User: The target is a SnoaL-like domain-containing protein: MGTATGSAFDTETLRRGVEGRTPETLLSLYADDAQMRVVDHNSRPSHPTVLRGRDRIAEMLDDVYSRDMTHHLEDCVVQGDRAAFSESCTYADGVRVLSESMITLRDGKIVEQTMIQAWDE
The starting binder is a nanobody: QLQLVESGGGLVQAGGSLRLSCTASGSTYRMGWFRQGPGKEREFVASINVGSGGTYYVDSVKGRFTISRDNAKNTLYLQMNSLKSEDTAVYYCAAIVSRPGVVFDHWGKGTRVTVSS

In silico complex, binder last:
Amino acid sequence: MGTATGSAFDTETLRRGVEGRTPETLLSLYADDAQMRVVDHNSRPSHPTVLRGRDRIAEMLDDVYSRDMTHHLEDCVVQGDRAAFSESCTYADGVRVLSESMITLRDGKIVEQTMIQAWDE
Amino acid sequence: QLQLVESGGGLVQAGGSLRLSCTASGSTYRMGWFRQGPGKEREFVASINVGSGGTYYVDSVKGRFTISRDNAKNTLYLQMNSLKSEDTAVYYCAAIVSRPGVVFDHWGKGTRVTVSS
């Protein structure tokens, strides 16, 4: 019989935050010292933007979820202290964004996240 | 192409105040201020969400600096009070302009602030 290490990642809160467009709900999943590495067309892999700490992540979530678009959690997998999820977003004019995240957890909270995204032009 | 033009930098005594301005030539999702002190990496200072009005500050400036925006003039401000020598830096206006983007992708050329004792 194995011993569980920390709390399980709260995937229901993830879905609620993503699909309800509530950045405060999403922020509850992050540790205070969390880091998010962003890679996309504007943030290349060799020099990605790194958002250090919960406050900088809050800033980004506030921005993204205040935009006029809908959000859907496409998939989420959790194994031990690792997780991954896919999120799709659609702007009011039909432009789609797909975001993929790889996550490291500590006590069920996100401490590291790498987000890669692509979008329609 | 979006242009960001800063102004308001200068020489000021410790304990004094300055107001920086940044005029944007087009629409933005988020605007902010970063600074780079001598021999240091560029660091986040403050930002504002254009839509919600939400503001964020680095701890070292909380209570002393206030970020604000005049939507009609498309102009970002940074009111800097109780200035310290540690605030000496080139201050850069930055914006998130790309609709799908989530990182600051446009930058001004900067305005220098020097705080003397």
């Amino acid at each position: 019989m194995g011993t569980a290490t920390g709390s399980a990642f709260d995937t229901e809160t993830l879905r609620r935050g993503v699909e309800g467009r509530t950045p405060e709900t999403l922020l509850s999943l992050y540790a205070d010292d969390a880091q998010m590495r962003v890679v996309d067309h504007n943030s290349r892999p060799s020099h990605p933007t790194v958002l250090r700490g919960r406050d900088r992540i809050a800033e980004m979530l506030d921005d993204v979820y205040s935009r006029d678009m809908t959000h859907h959690l496409e998939d989420c997998v959790v194994q031990g202290d690792r997780a991954a999820f896919s999120e799709s977003c659609t702007y009011a004019d039909g432009v789609r964004v797909l975001s993929e995240s790889m996550i490291t957890l500590r006590d069920g909270k996100i401490v590291e996240q790498t987000m890669i995204q692509a979008w329609d032009e | 192409q979006l242009q960001l033009v800063e102004s308001g930098g200068g020489l000021v005594q410790a304990g004094g105040s300055l107001r920086l301005s940044c005029t944007a030539s087009g629409s933005t999702y988020r605007m902010g201020w970063f600074r780079q002190g001598p021999g240091k990496e560029r660091e986040f200072v403050a930002s504002i969400n254009v839509g919600s009005g939400g503001t964020y500050y680095v701890d070292s400036v909380k209570g002393r600096f206030t970020i604000s925006r005049d939507n009609a003039k498309n102009t970002l401000y940074l009111q800097m009070n109780s200035l310290k020598s540690e605030d000496t830096a080139v201050y850069y206006c930055a914006a998130i302009v790309s609709r799908p983007g989530v990182v600051f992708d446009h930058w001004g050329k900067g305005t220098r602030v020097t705080v003397s004792s």
Where do they meet?

Advisor: The site includes a target helix bearing R56, A58 and the acidic E59, D62 and D63, which binder R30, F44, S47 and Y56 face. The binder's CDR3 loop reaches nonpolar and aromatic target residues, including V38, Y91 and W119, bordered by the polar N42, R67 and D93. Numbering runs sequentially along each chain, not by an antibody scheme. All structures and effects on binding here are a model's predictions, presumably sensible but unmeasured.

User: With the start as the reference, what does R99Y+G101S+D105S do?

Advisor: Predicted affinity rises, and this variant becomes the reference. Binder Y99 still lies against target Y91, trading arginine's salt bridge to D93 for a hydrogen bond. Binder S101 keeps the backbone bond to target R67, adds a hydrogen bond to D40 and meets W119. Position 105 only grazes target N42, before and after.

Elsewhere, binder Y29, E41 and F104 gain interactions with target R67, R52 and R56, respectively, while binder R30 and N49 lose some with the helix. No single swap can take the credit.

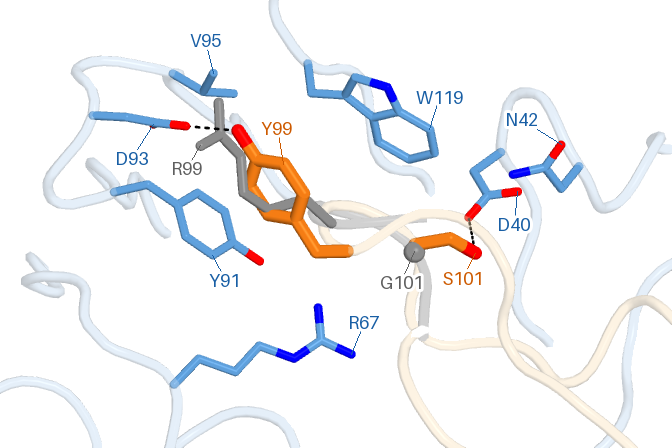
R99Y+G101S near target D40, R67, Y91, D93 and W119, with old side chains gray, new ones orange and target residues blue. Here and below, any dashes link polar atoms that lie close in one sampled model; the text goes by what most predictions agree on, which may be fewer bonds.

User: What about I96F?

Advisor: It is expected to hurt badly. Binder I96 only brushes target D63 and R67, and with phenylalanine no reliable complex is predicted. The ring may crowd the loop or suit those charged neighbors poorly.

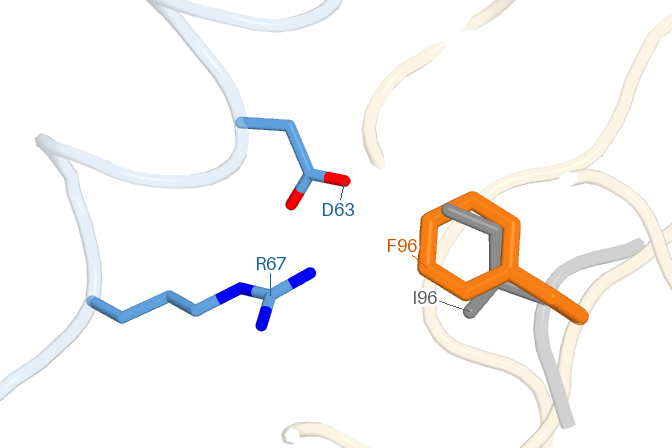
I96F beside target D63 and R67.

User: And Y99D+F104A+S105L?

Advisor: Predicted affinity falls sharply, and the binder's placement becomes uncertain. The step removes the rings resting on target Y91 and R56, and could put a negative charge beside target D93. Any of these might contribute.

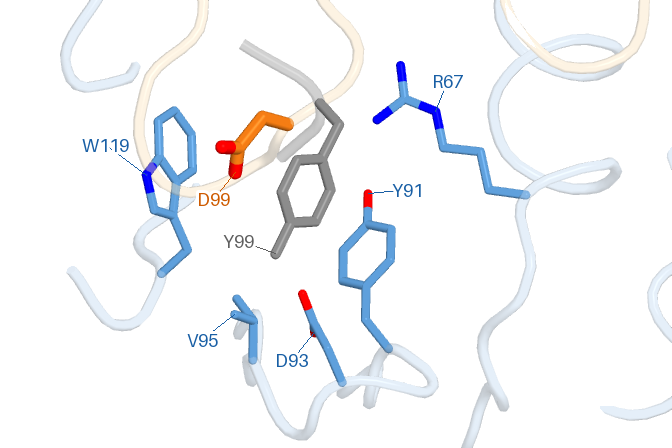
Y99D laid onto the reference pose, near target R67, Y91 and D93.

User: How does Y56F+Y99S+V103P fare?

Advisor: Predicted affinity drops steeply, with no dependable pose. In the reference, binder Y56 lies along the target helix, Y99 meets target Y91 and D93, and V103 sits against target V38, N42, S43 and T49. Losing the ring at 99 or constraining the backbone at 103 could matter, but the swaps cannot be separated.

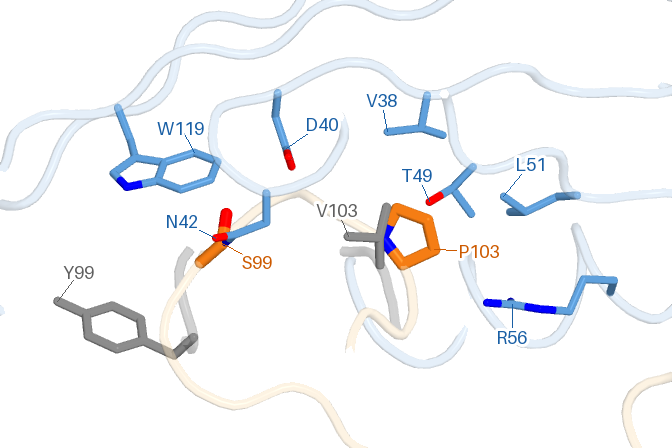
Y99S+V103P laid onto the reference pose, near target V38, N42, T49 and W119.

User: What happens with R30H+P100M+S101E?

Advisor: This step is expected to hurt greatly, and it yields no convincing complex. Binder R30 forms salt bridges with target E59 and D63, which a mostly neutral histidine is unlikely to keep. Binder P100 and S101 both touch target W119, where longer side chains may fit poorly.

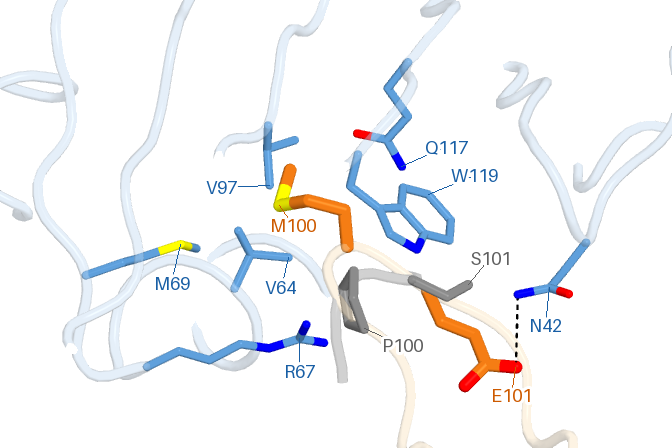
P100M+S101E among target N42, R67, Q117 and W119.

User: What does F104Y do?

Advisor: Predicted affinity rises substantially, making this the new reference. Binder F104 rests on target R56; tyrosine keeps that contact while also pressing against E59 and hydrogen bonding to it. The likely benefit is a hydroxyl that reaches the carboxylate without giving up the ring's packing.

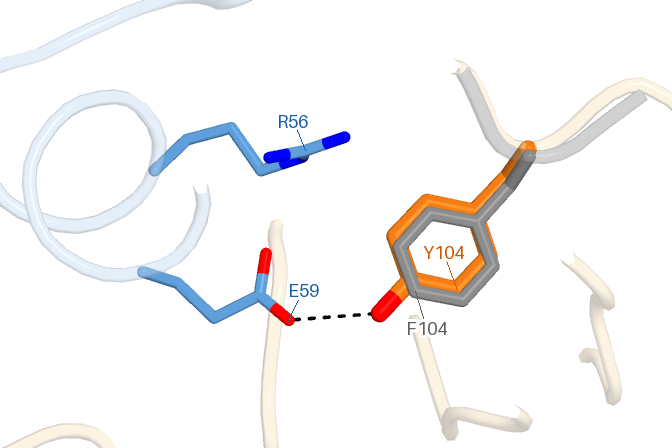
F104Y beside target R56 and E59.

User: And S105A?

Advisor: Predicted affinity is essentially unchanged, so the reference keeps serine. Either side chain only skims target N42, suggesting that this hydroxyl contributes little.

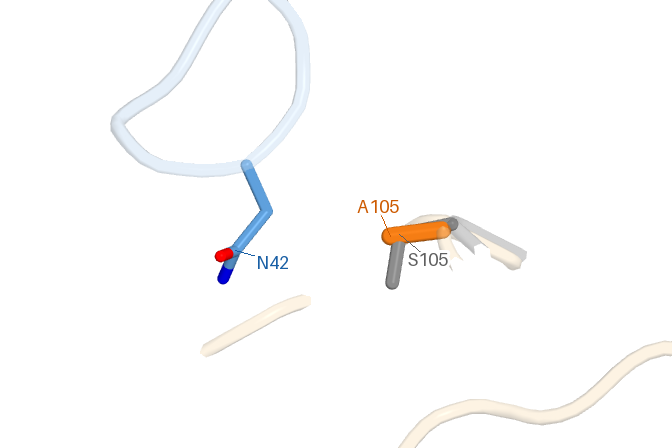
S105A beside target N42.

User: How about S47K+Y56H+S101I?

Advisor: A large fall in predicted affinity follows, without a trustworthy pose. In the reference, binder S47 and S101 hydrogen bond to target E59 and N42, respectively. Bulkier replacements may not fit there, and histidine may cover the target helix less well than Y56.

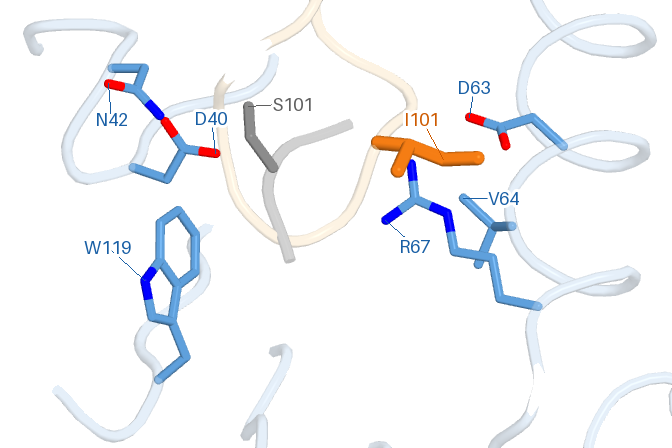
S101I laid onto the reference pose, near target D40, N42, R67 and W119.

User: What does Y56M do alone?

Advisor: It is expected to hurt considerably. Methionine touches the same target residues as tyrosine, A58, E59 and D62. Binder S47 gains packing against target E59, while binder P100 loses target V97. These small shifts do not explain so large a fall, though a flat ring may match the helix better than a flexible chain.

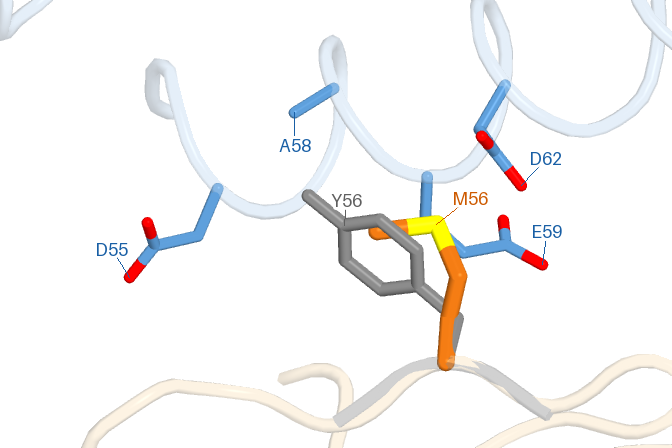
Y56M against target D55, A58, E59 and D62.

User: And Y104H?

Advisor: Predicted affinity falls a long way, and the binder cannot be placed reliably. Histidine's smaller ring probably cannot both cover target R56 and reach E59 as tyrosine does.

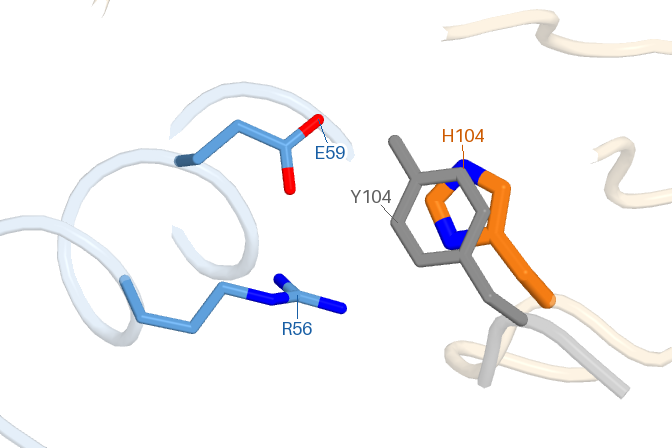
Y104H beside target R56 and E59.

User: What about S101M?

Advisor: This swap should hurt badly, according to the prediction. The backbone bond to target R67 survives, but the hydrogen bond to N42 gives way to simple packing. Binder V103 also loses target N42 and S43, suggesting that the longer side chain disturbs the loop's fit.

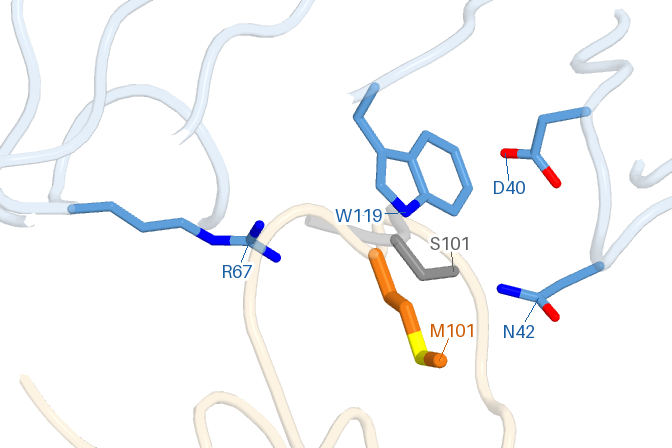
S101M among target D40, N42, R67 and W119.

User: How does Y56H+S101Y+S105N compare?

Advisor: Predicted affinity falls far below the reference, with no credible pose to inspect. The step changes the ring on the target helix and enlarges both serines near target N42. Crowding is plausible, but no one swap can be blamed.

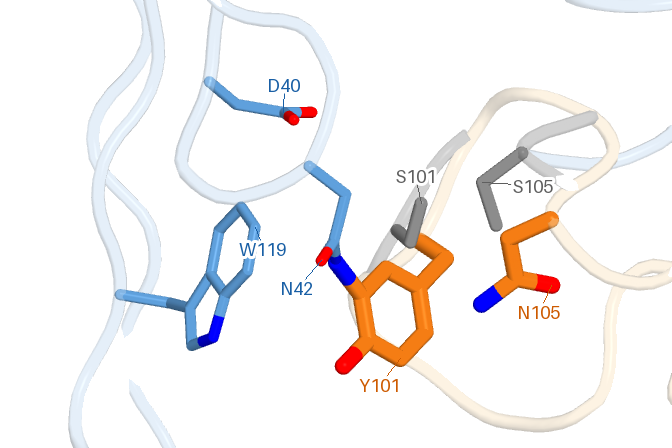
S101Y+S105N near target D40, N42 and W119.

User: What does Y104K do?

Advisor: It is expected to hurt severely, leaving the complex uncertain. Lysine could in principle pair with target E59, but it gives up the ring and brings a positive charge toward target R56. Matching one neighbor's charge seems insufficient.

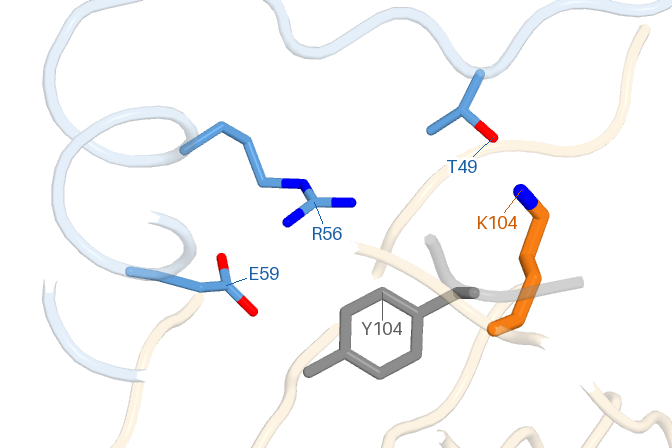
Y104K near target T49, R56 and E59.

User: And P100F?

Advisor: Predicted affinity falls. Binder P100 nestles against target Y91, V97 and W119, with a backbone bond to R67. Phenylalanine keeps the aromatic neighbors but exchanges V97 for V95 and loses that bond. Binder Y99 and V102 gain contacts, while S101 loses its bond to target N42. Proline may hold the loop in a more suitable shape.

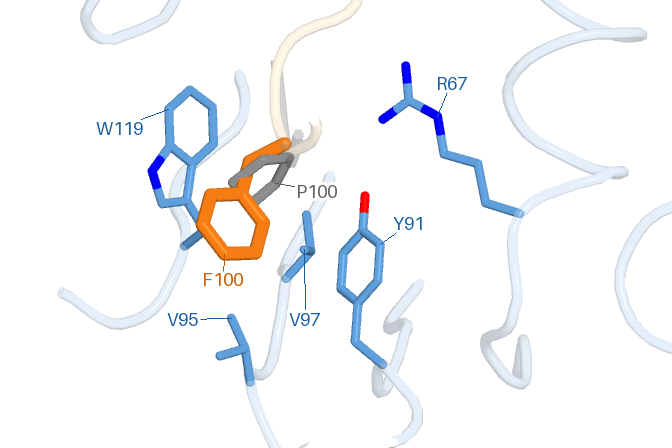
P100F among target R67, Y91, V95, V97 and W119.

User: What happens with Y56K?

Advisor: There is a steep fall in predicted affinity, and no reliable pose. Although target E59 and D62 are acidic, a positive charge apparently cannot replace tyrosine's broad contact with them and A58.

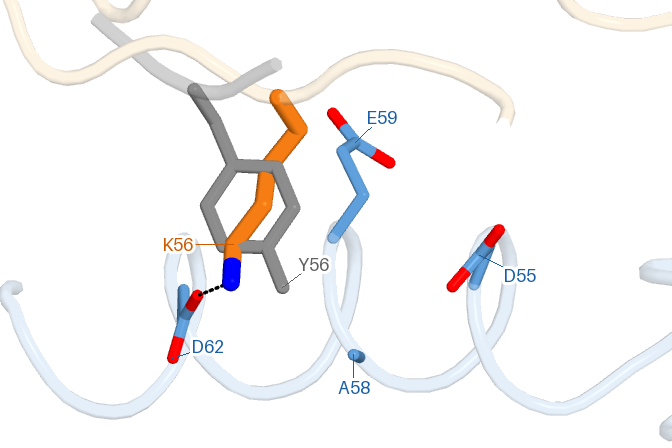
Y56K beside target D55, A58, E59 and D62.

User: How about S47G+Y56N+S101V?

Advisor: Together they are expected to hurt greatly, and the binding arrangement is unresolved. The step removes the hydroxyls that bond to target E59 and N42, along with the ring at binder position 56. Each loss could contribute.

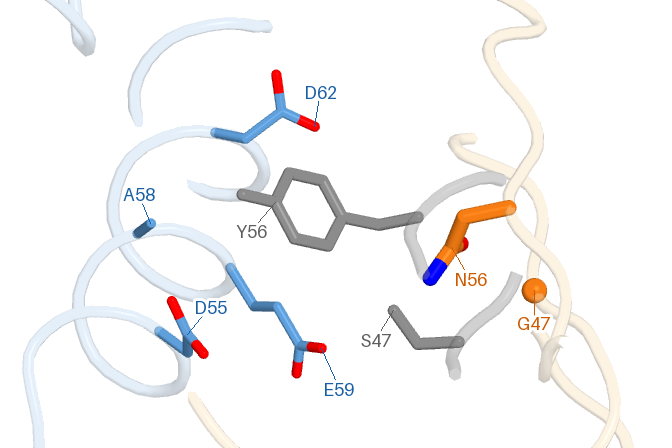
S47G+Y56N near target D55, A58, E59 and D62.

User: And Y56E?

Advisor: Predicted affinity drops sharply, with no dependable complex. Glutamate lacks the ring and may be repelled by target E59 and D62. Since methionine and lysine also fare poorly here, losing tyrosine's shape is the likelier common cause.

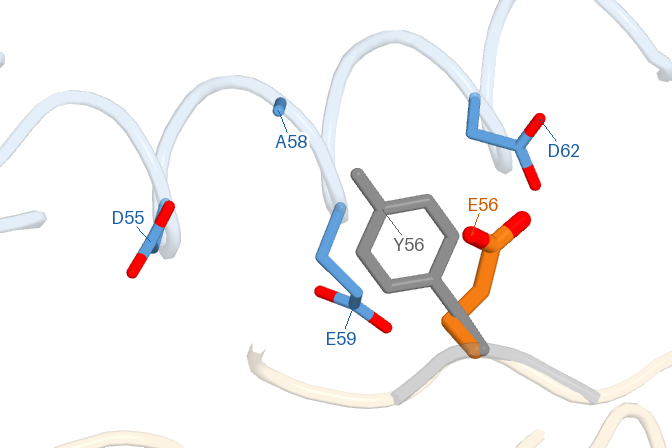
Y56E laid onto the reference pose, beside target D55, A58, E59 and D62.

User: What does S105N do alone?

Advisor: It is expected to hurt. Serine hardly reaches target N42, whereas asparagine lies against it and forms a hydrogen bond. The contacts do not explain the fall, and they show that an added bond need not improve the prediction.

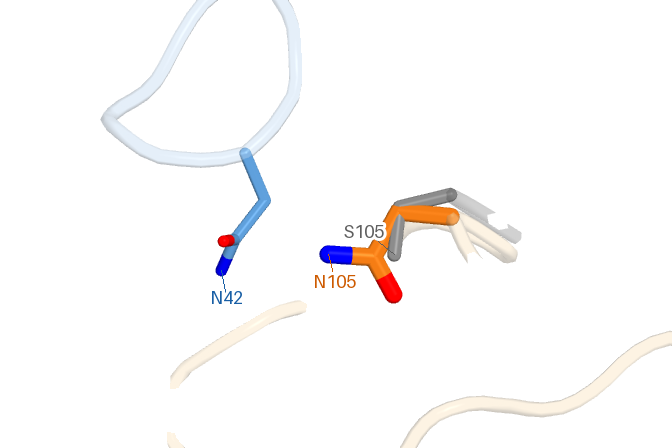
S105N beside target N42.

User: What about N49S+Y99P+V102P?

Advisor: Predicted affinity falls. Binder position 49 loses its faint contact with target D63. Proline at 99 only grazes target R67 and Y91 and lacks the bond to D93, while position 102 shifts from target V64 to V38 and M60. Binder S101 moves its hydrogen bond from target N42 to D40. The prolines may reshape the loop, though their effects are not isolated.

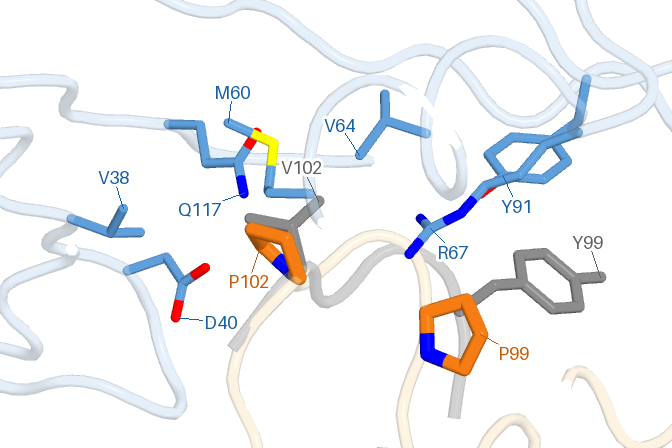
Y99P+V102P among target V38, M60, V64, R67 and Y91.

User: Which design ranks highest overall?

Advisor: The reference carrying R99Y+G101S+F104Y+D105S, with predicted affinity far above the start and a confidently modelled interface.

Its sequence is: QLQLVESGGGLVQAGGSLRLSCTASGSTYRMGWFRQGPGKEREFVASINVGSGGTYYVDSVKGRFTISRDNAKNTLYLQMNSLKSEDTAVYYCAAIVSYPSVVYSHWGKGTRVTVSS

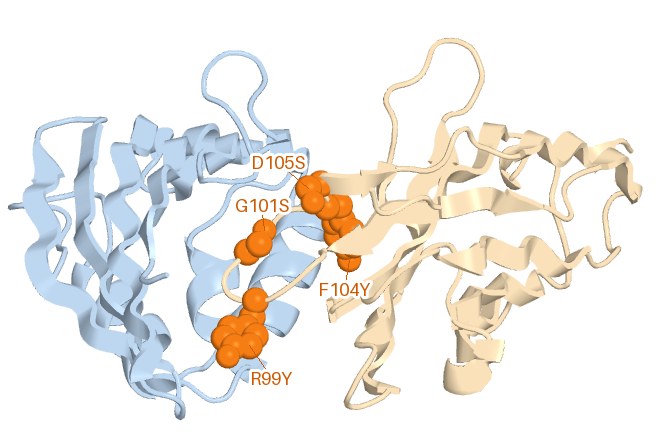
The whole final complex, with the target pale blue, the binder pale orange and side chains that differ from the start as orange spheres.

User: What does this target want from a binder?

Advisor: The predictions favor tyrosines against the target helix: binder Y56 over target A58, E59 and D62, and binder Y104 on target R56 with a hydrogen bond to E59. Single swaps support both. Binder R30 and S47 add polar partners for the helix's acids, although neither is changed alone.

In CDR3, they favor proline at 100 against target Y91, V97 and W119, and a small, polar serine at 101 beside target N42. Binder Y99 links target Y91 and D93, while binder V102 and V103 supply compact nonpolar packing, but evidence for these three comes only from combined swaps. At 105, serine and alanine serve about equally.

The predictions disfavor replacing either helix-facing tyrosine with a flexible or charged chain, shrinking the ring at 104, and adding bulk at binder positions 96, 100 or 101, or asparagine at 105, even when a new contact appears.